# A helical minibinder against a nuclease domain protein

We start with a 74-residue minibinder that lays two helices against its target, a predicted pPIWI-associating nuclease group 2 domain-containing protein from Methylobacteriaceae.

Target: MSNPDAPNPDAAAVLRAVAAAVRDIDVSETEAWDDLDALSSNTHVDAVEVFADEIKLRADGFEGLVNVHCTLNYGNDKDGLTLSETFPGRFEGTLSPEGPIIRRLTVDTSGFYA

Starting design: DDDRDRDEDIDEKIVERIRRGLLRKILRHLGPDDPELLEELAEEIDEIARRKLENIQRKRRRLDDRERRRRRRR

Computed backbone of the complex, before any changes:
Amino acid sequence: MSNPDAPNPDAAAVLRAVAAAVRDIDVSETEAWDDLDALSSNTHVDAVEVFADEIKLRADGFEGLVNVHCTLNYGNDKDGLTLSETFPGRFEGTLSPEGPIIRRLTVDTSGFYA
Amino acid sequence: DDDRDRDEDIDEKIVERIRRGLLRKILRHLGPDDPELLEELAEEIDEIARRKLENIQRKRRRLDDRERRRRRRR
Repeated sequence: MSNPDAPNPDAAAVLRAVAAAVRDIDVSETEAWDDLDALSSNTHVDAVEVFADEIKLRADGFEGLVNVHCTLNYGNDKDGLTLSETFPGRFEGTLSPEGPIIRRLTVDTSGFYA
Repeated sequence: DDDRDRDEDIDEKIVERIRRGLLRKILRHLGPDDPELLEELAEEIDEIARRKLENIQRKRRRLDDRERRRRRRR
């Protein structure tokens, strides 16, 4: 993407594209899933909240912060327990002609066990 | 030998930390008034904690296998 008329609009468009790509990521295919899947019998990721003002752009890459909102299920009978939990996380990736590519997503679940 | 004993001690500490954390979270939501559900979930807590340990061990083995293959370049 190129916008020679206004330098700030180019950066803003890239930031919006990165945020959208991160919101749409399949967390179950990322490194973060190892930690999330082990929290309950059936962990569901409800949303990935991106902090757009914390995205840092580099020459051909980016990194930033997320909150991963999860539903944790325990028990398989009709009266099991469901918890809602949020975990801080980090992402990084690269910019390509086809758009942002998320290379890594991690979460910090240590607070859950504290 | 000594490394194996240390690994087993670490594994049990990991399981105990997971178990304690899960129990704390679950008890906070259930309160003291549902002993039958608490008993059922206590068994599940142990299963979840051991499954998490198994996943950690599998990930560790996969990383070790990759490092061995990289060291054996042709």

Helix 1 runs from the target's Phe112 and Tyr113 toward its Leu81 and Leu83. Helix 2 crosses the target's Tyr74 and continues past its Ser40 and Ala38. Every structure and outcome here comes from a computer prediction, with nothing measured at the bench. Each trial edits the best design so far, and only edits that rank higher are kept.

## Along both helices

Our first trial changes the binder's arginine 24 to valine, leucine 41 to glutamine and arginine 51 to glutamate. Arg24 hydrogen-bonds to the target's Ala114 backbone, Leu41 rests on its Tyr74 and Leu81, and Arg51 grazes its Asp37. The variant ranks lower, with no reliable placement on the target. A polar group on a greasy patch could be responsible, as could an acid near Asp37 or the missing hydrogen bond.

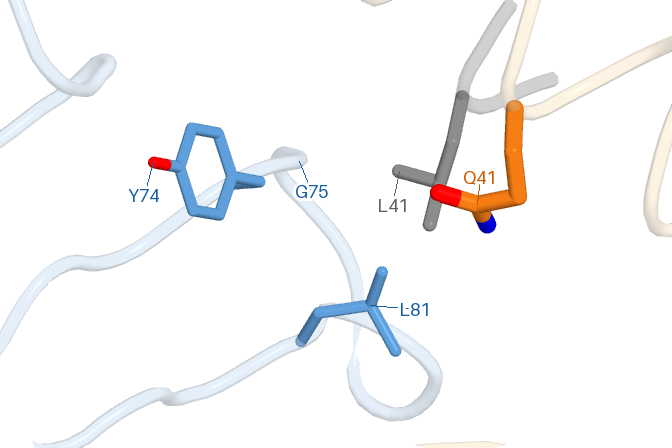
Leucine 41 to glutamine, old side chain gray and new orange, with target Tyr74, Gly75 and Leu81 in blue. These views use one predicted model apiece and draw its polar contacts as dashes; the discussion ignores those that don't recur across predictions.

Next come isoleucine 18 to leucine, histidine 29 to glutamine and glutamate 40 to glutamine. Ile18 touches target Tyr113, His29 touches target Leu83, and Glu40 has no regular partner. The ranking hardly moves. Leu18 keeps Tyr113, and Gln29 keeps Leu83 while adding target Leu81, so the replacements seem to do much the same job.

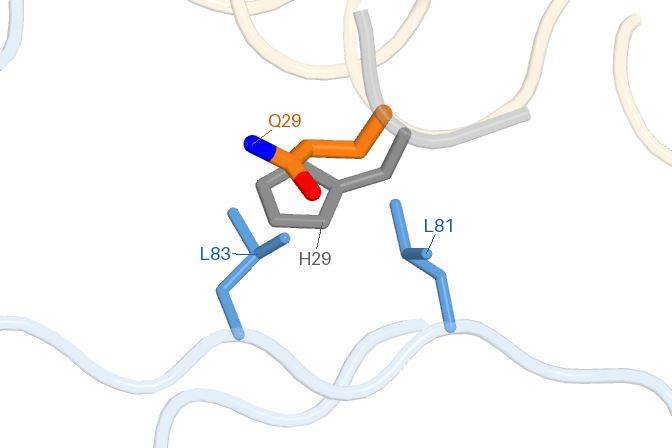
Histidine 29 to glutamine, beside target Leu81 and Leu83.

Now take leucine 37 to isoleucine, where the leucine only brushes target Asp79. This comes out about level. Ile37 skims the target's Asp79 and Gly80, probably too lightly for its shape to matter.

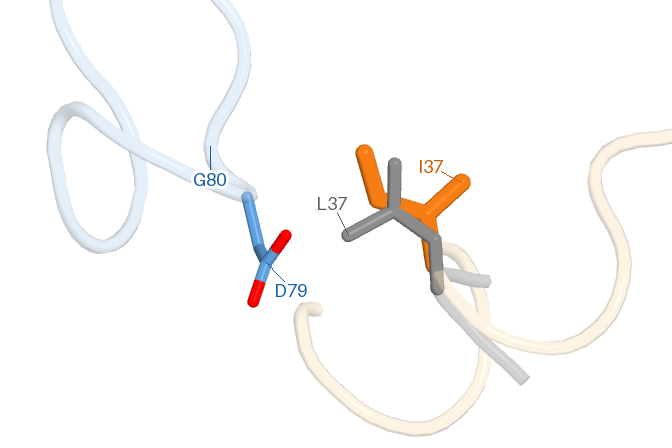
Leucine 37 to isoleucine, near target Asp79 and Gly80.

## The middle of helix 2

This trial combines glutamate 40 to aspartate, leucine 41 to alanine and isoleucine 48 to phenylalanine. Glu40 makes no lasting contact, Leu41 covers target Tyr74 and Leu81, and Ile48 meets target Ser40 and Tyr74. We get a predicted loss, and the binder's position becomes uncertain. Alanine may leave a gap while phenylalanine crowds its neighbours, but we cannot separate the effects.

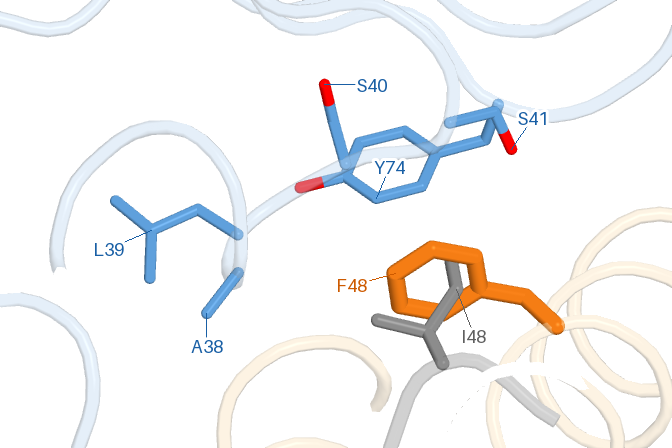
Isoleucine 48 to phenylalanine, among target Leu39, Ser40 and Tyr74.

Consider lysine 52 to methionine. The lysine lies against target Ala38 and Tyr113. The ranking is essentially unchanged. Methionine keeps both partners and reaches target Leu39, suggesting that in this design the lysine serves mainly as a long hydrocarbon chain.

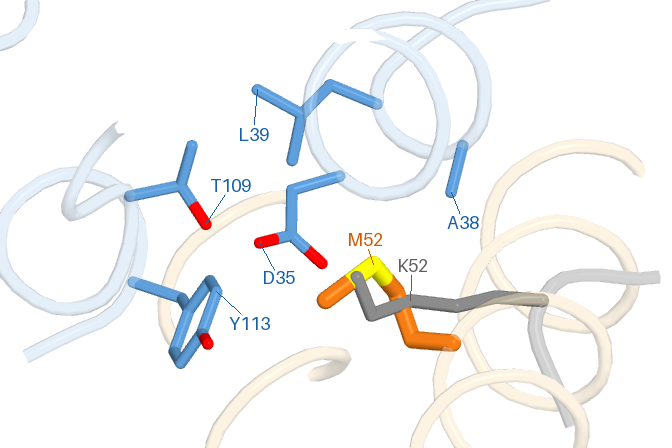
Lysine 52 to methionine, with target Ala38, Leu39 and Tyr113.

What about isoleucine 48 to leucine, which just moves a methyl branch on the residue facing target Ser40 and Tyr74? It brings a large predicted gain, and we carry it forward. Leu48 holds both contacts and adds target Leu39. Meanwhile, binder Arg51 settles on target Ala38, and binder Leu22 trades target Tyr74 for Tyr113. Leucine branches farther from the backbone and generally suits helices better, so it may seat the binder more snugly without adding bulk.

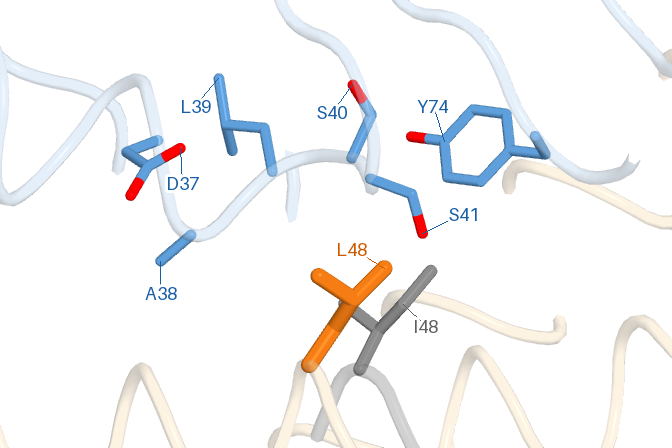
Isoleucine 48 to leucine, facing target Leu39, Ser40 and Tyr74.

## The middle of helix 1

With Leu48 in place, we see glycine 21 to arginine, arginine 24 to tyrosine and isoleucine 26 to threonine. Gly21 lies just within reach of target Phe112 and Tyr113, Arg24 bonds to the target's Ala114 backbone, and Ile26 sits on its Tyr74 and Leu81. This design ranks far lower. Arg21 bonds to the Phe112 backbone and touches Tyr113, but Tyr24 finds no stable partner. Thr26 keeps the isoleucine's neighbours, though a smaller, more polar side chain may cover them poorly.

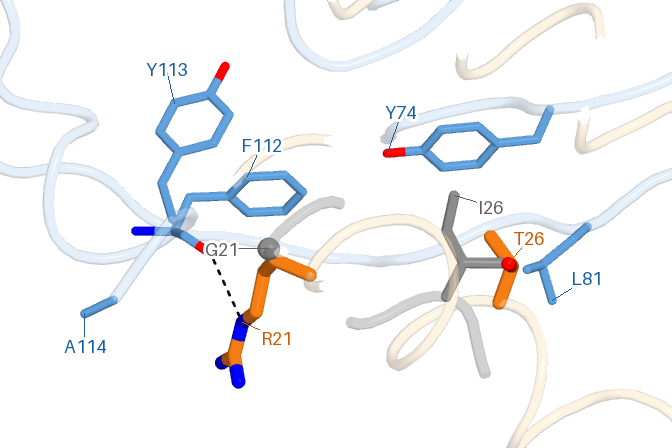
Isoleucine 26 to threonine and glycine 21 to arginine, with target Tyr74, Leu81, Phe112 and Tyr113.

## Polar contacts along helix 2

Lysine 52 to methionine returns. In the best design so far, Lys52 makes a salt bridge with target Asp35 besides touching Ala38 and Tyr113. This time the edit ranks lower. Methionine retains only Ala38. The likely difference is that the lysine's charge now has a partner, so the same edit removes more.

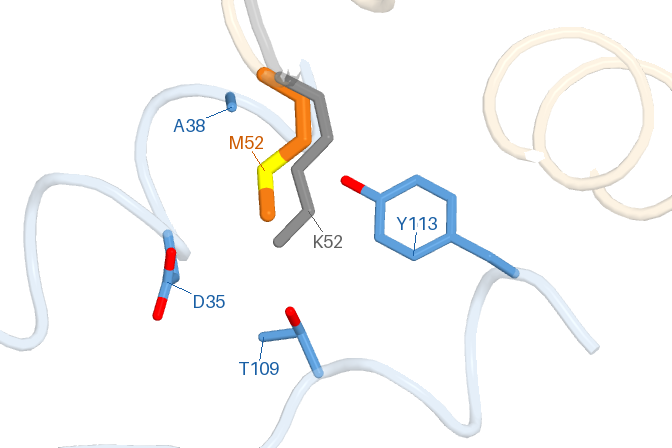
Lysine 52 to methionine, near target Asp35, Ala38 and Tyr113.

Then comes lysine 52 to valine, starting from those same contacts. The result is a predicted loss. Valine touches only target Tyr113, and being short and uncharged it cannot pair with Asp35, which fits the same explanation.

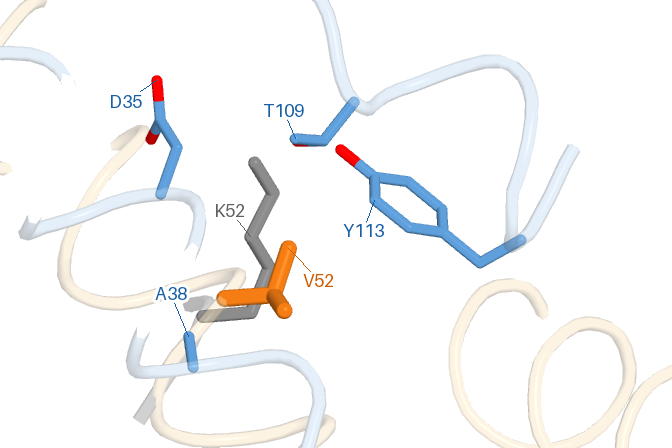
Lysine 52 to valine, beside target Asp35, Ala38 and Tyr113.

The next trial changes isoleucine 26 to histidine, glutamate 44 to aspartate and asparagine 55 to valine. Ile26 covers target Tyr74 and Leu81. Glu44 leans on Tyr74 and hydrogen-bonds to the target's Ser41 and Gly75 backbone, while Asn55 bonds to its Asp34 backbone. The predicted loss is large, and no dependable arrangement emerges. Aspartate may be too short for glutamate's bonds, and histidine may suit the hydrophobic patch badly.

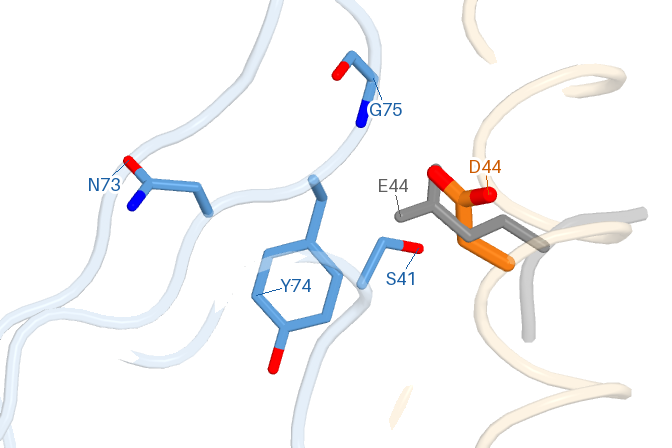
Glutamate 44 to aspartate, laid onto the earlier design's pose, with target Ser41, Tyr74 and Gly75.

Now we have isoleucine 26 to asparagine, lysine 52 to arginine and asparagine 55 to glutamine. The old residues meet the target at Tyr74 and Leu81, at Asp35, and at Asp34, respectively. The variant ranks much lower and cannot be placed with confidence. The edits at 52 and 55 preserve their chemistry, so suspicion falls on polar Asn26, though nothing isolates it.

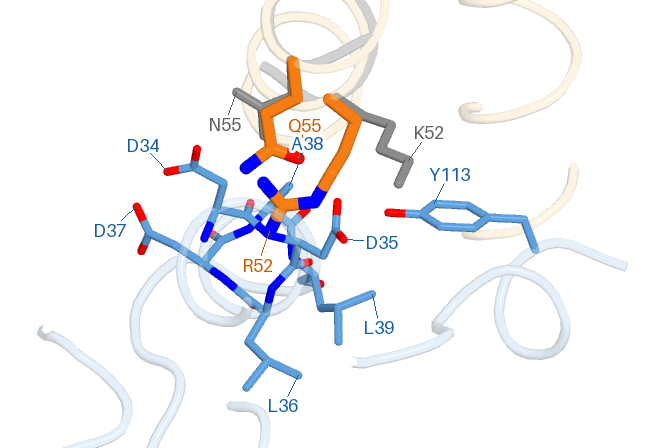
Lysine 52 to arginine and asparagine 55 to glutamine, laid onto the earlier design's pose, near target Asp34 and Asp35.

## Around the target's aromatic rings

Here the edits are isoleucine 18 to methionine, leucine 22 to phenylalanine and lysine 25 to phenylalanine. The old residues share the target's Phe112 and Tyr113, and Lys25 also forms a salt bridge with its Glu85. The design ranks lower. Met18 keeps Tyr113, and both new rings spread across more of the target, including Tyr74. But the salt bridge disappears and binder Leu48 loses target Leu39, so the extra bulk may disturb the existing fit.

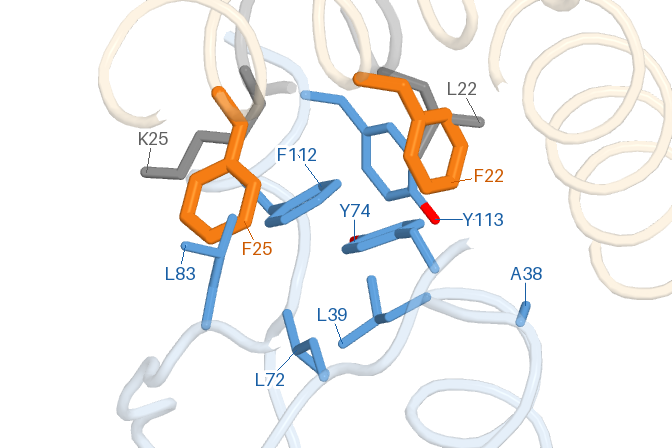
Lysine 25 to phenylalanine and leucine 22 to phenylalanine, among target Leu39, Tyr74, Phe112 and Tyr113.

Another trial brings leucine 22 to methionine, arginine 51 to lysine and asparagine 55 to valine. Leu22 lies on target Phe112 and Tyr113, Arg51 engages both the charge and backbone of target Asp37, and Asn55 bonds to the target's Asp34 backbone. This is a predicted gain, and all three edits join Leu48. Met22 keeps both rings, Lys51 keeps the salt bridge, and Val55 rests against Asp34. The backbone bonds are gone, so the contacts don't readily explain the gain. Flexible methionine may fit the rings better, but no single edit can take the credit.

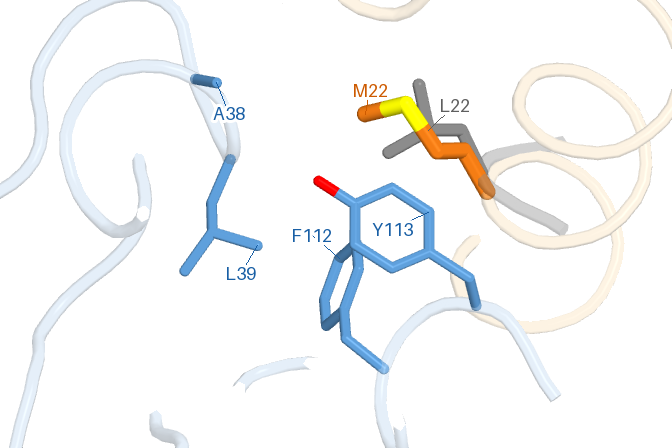
Leucine 22 to methionine, against target Phe112 and Tyr113.

On that design we try lysine 52 to alanine. The lysine now pairs with target Asp35, hydrogen-bonds to its Thr109 and lies along its Tyr113. A predicted loss follows. Alanine scarcely reaches target Ala38 and Tyr113, so both length and charge probably matter here.

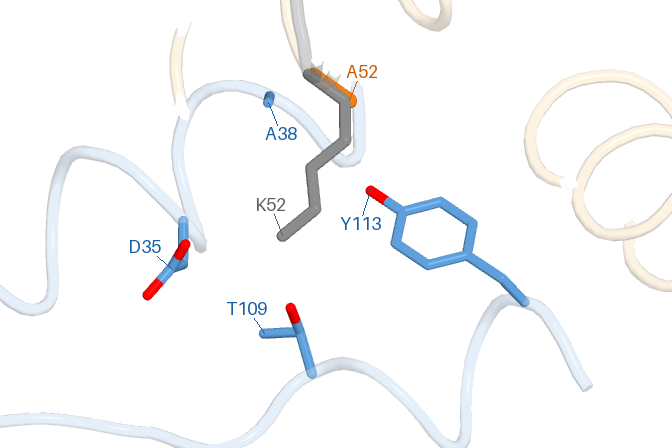
Lysine 52 to alanine, with target Asp35, Thr109 and Tyr113.

Next are isoleucine 18 to valine, methionine 22 to tyrosine and glutamate 44 to serine. Ile18 touches target Tyr113, Met22 touches it and Phe112, and Glu44 links the target's Ser41, Tyr74 and Gly75. The ranking drops sharply. Val18 keeps its contact and Tyr22 adds hydrogen bonds to Tyr113 and the target's Ala38 backbone, but Ser44 only grazes Ser41 and Gly75. Losing glutamate's reach may outweigh the new bonds, or the tyrosine may be too bulky.

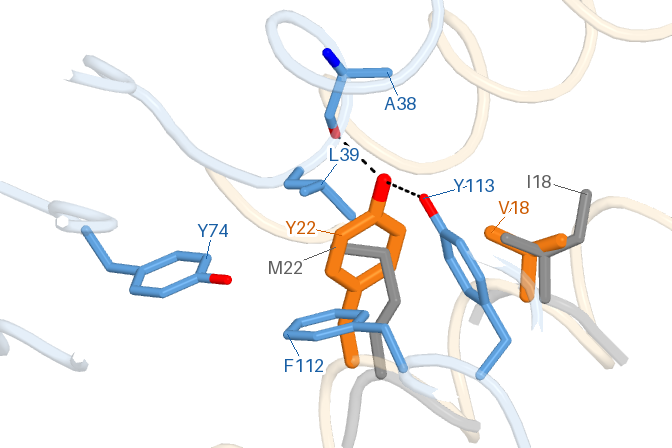
Methionine 22 to tyrosine and isoleucine 18 to valine, near target Ala38, Phe112 and Tyr113.

Take isoleucine 18 to arginine, glutamate 44 to phenylalanine and leucine 48 to phenylalanine. Ile18 meets target Tyr113, Glu44 bonds to target Ser41 and Gly75, and Leu48 sits on target Ser40 and Tyr74. The combination ranks far lower, leaving no trustworthy picture of the complex. Phe44 cannot make glutamate's hydrogen bonds, and two new rings may overcrowd the space around Tyr74.

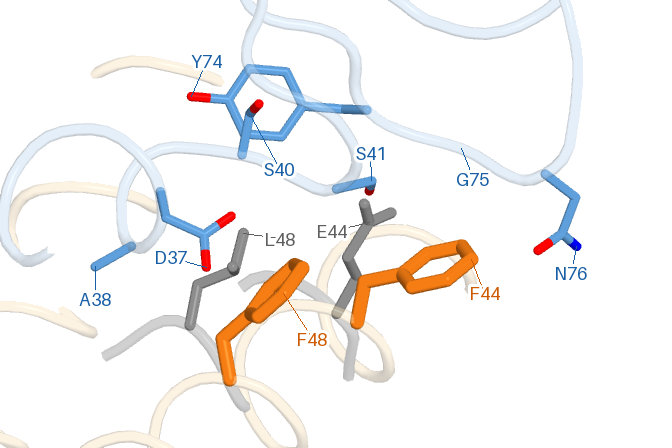
Glutamate 44 to phenylalanine and leucine 48 to phenylalanine, with target Ser40, Ser41, Tyr74 and Gly75.

## The whole interface

The best design overall carries leucine 22 to methionine, isoleucine 48 to leucine, arginine 51 to lysine and asparagine 55 to valine. It ranks far higher than the start, and its interface is predicted with confidence.

Final design: DDDRDRDEDIDEKIVERIRRGMLRKILRHLGPDDPELLEELAEEIDELARKKLEVIQRKRRRLDDRERRRRRRR

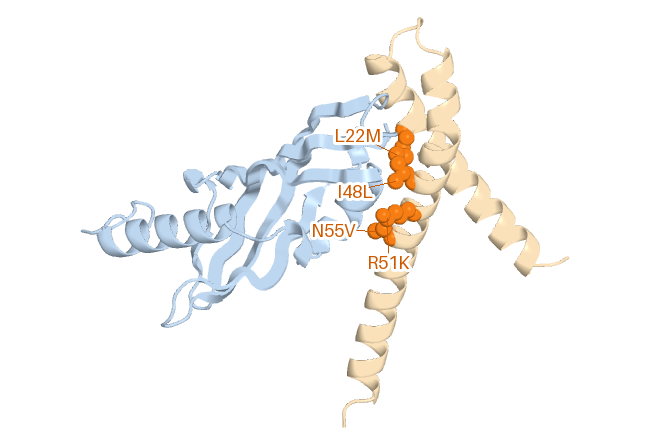
The final complex, with the target pale blue, the binder pale orange and side chains that differ from the start as orange spheres.

So what does this target want? The predictions favor nonaromatic, hydrophobic binder side chains against its rings: Ile18 and Met22 at the target's Phe112 and Tyr113 patch, and Ile26, Leu41 and Leu48 around its Tyr74. Leucine at 48 has the clearest support, because that edit was made alone.

Around this core, they favor long, charged side chains: glutamate at binder position 44 to reach target Ser41 and Gly75, and lysines at 25, 51 and 52 to meet target Glu85, Asp37 and Asp35. Of these, only Lys52 was examined alone, and replacing it appears costly once its salt bridge has formed.

The predictions disfavor polar residues at binder position 26, small or polar ones at 41, shorter ones at 44, and aromatic rings at 22, 25, 44 or 48, though each of these warnings rests on edits made in combination.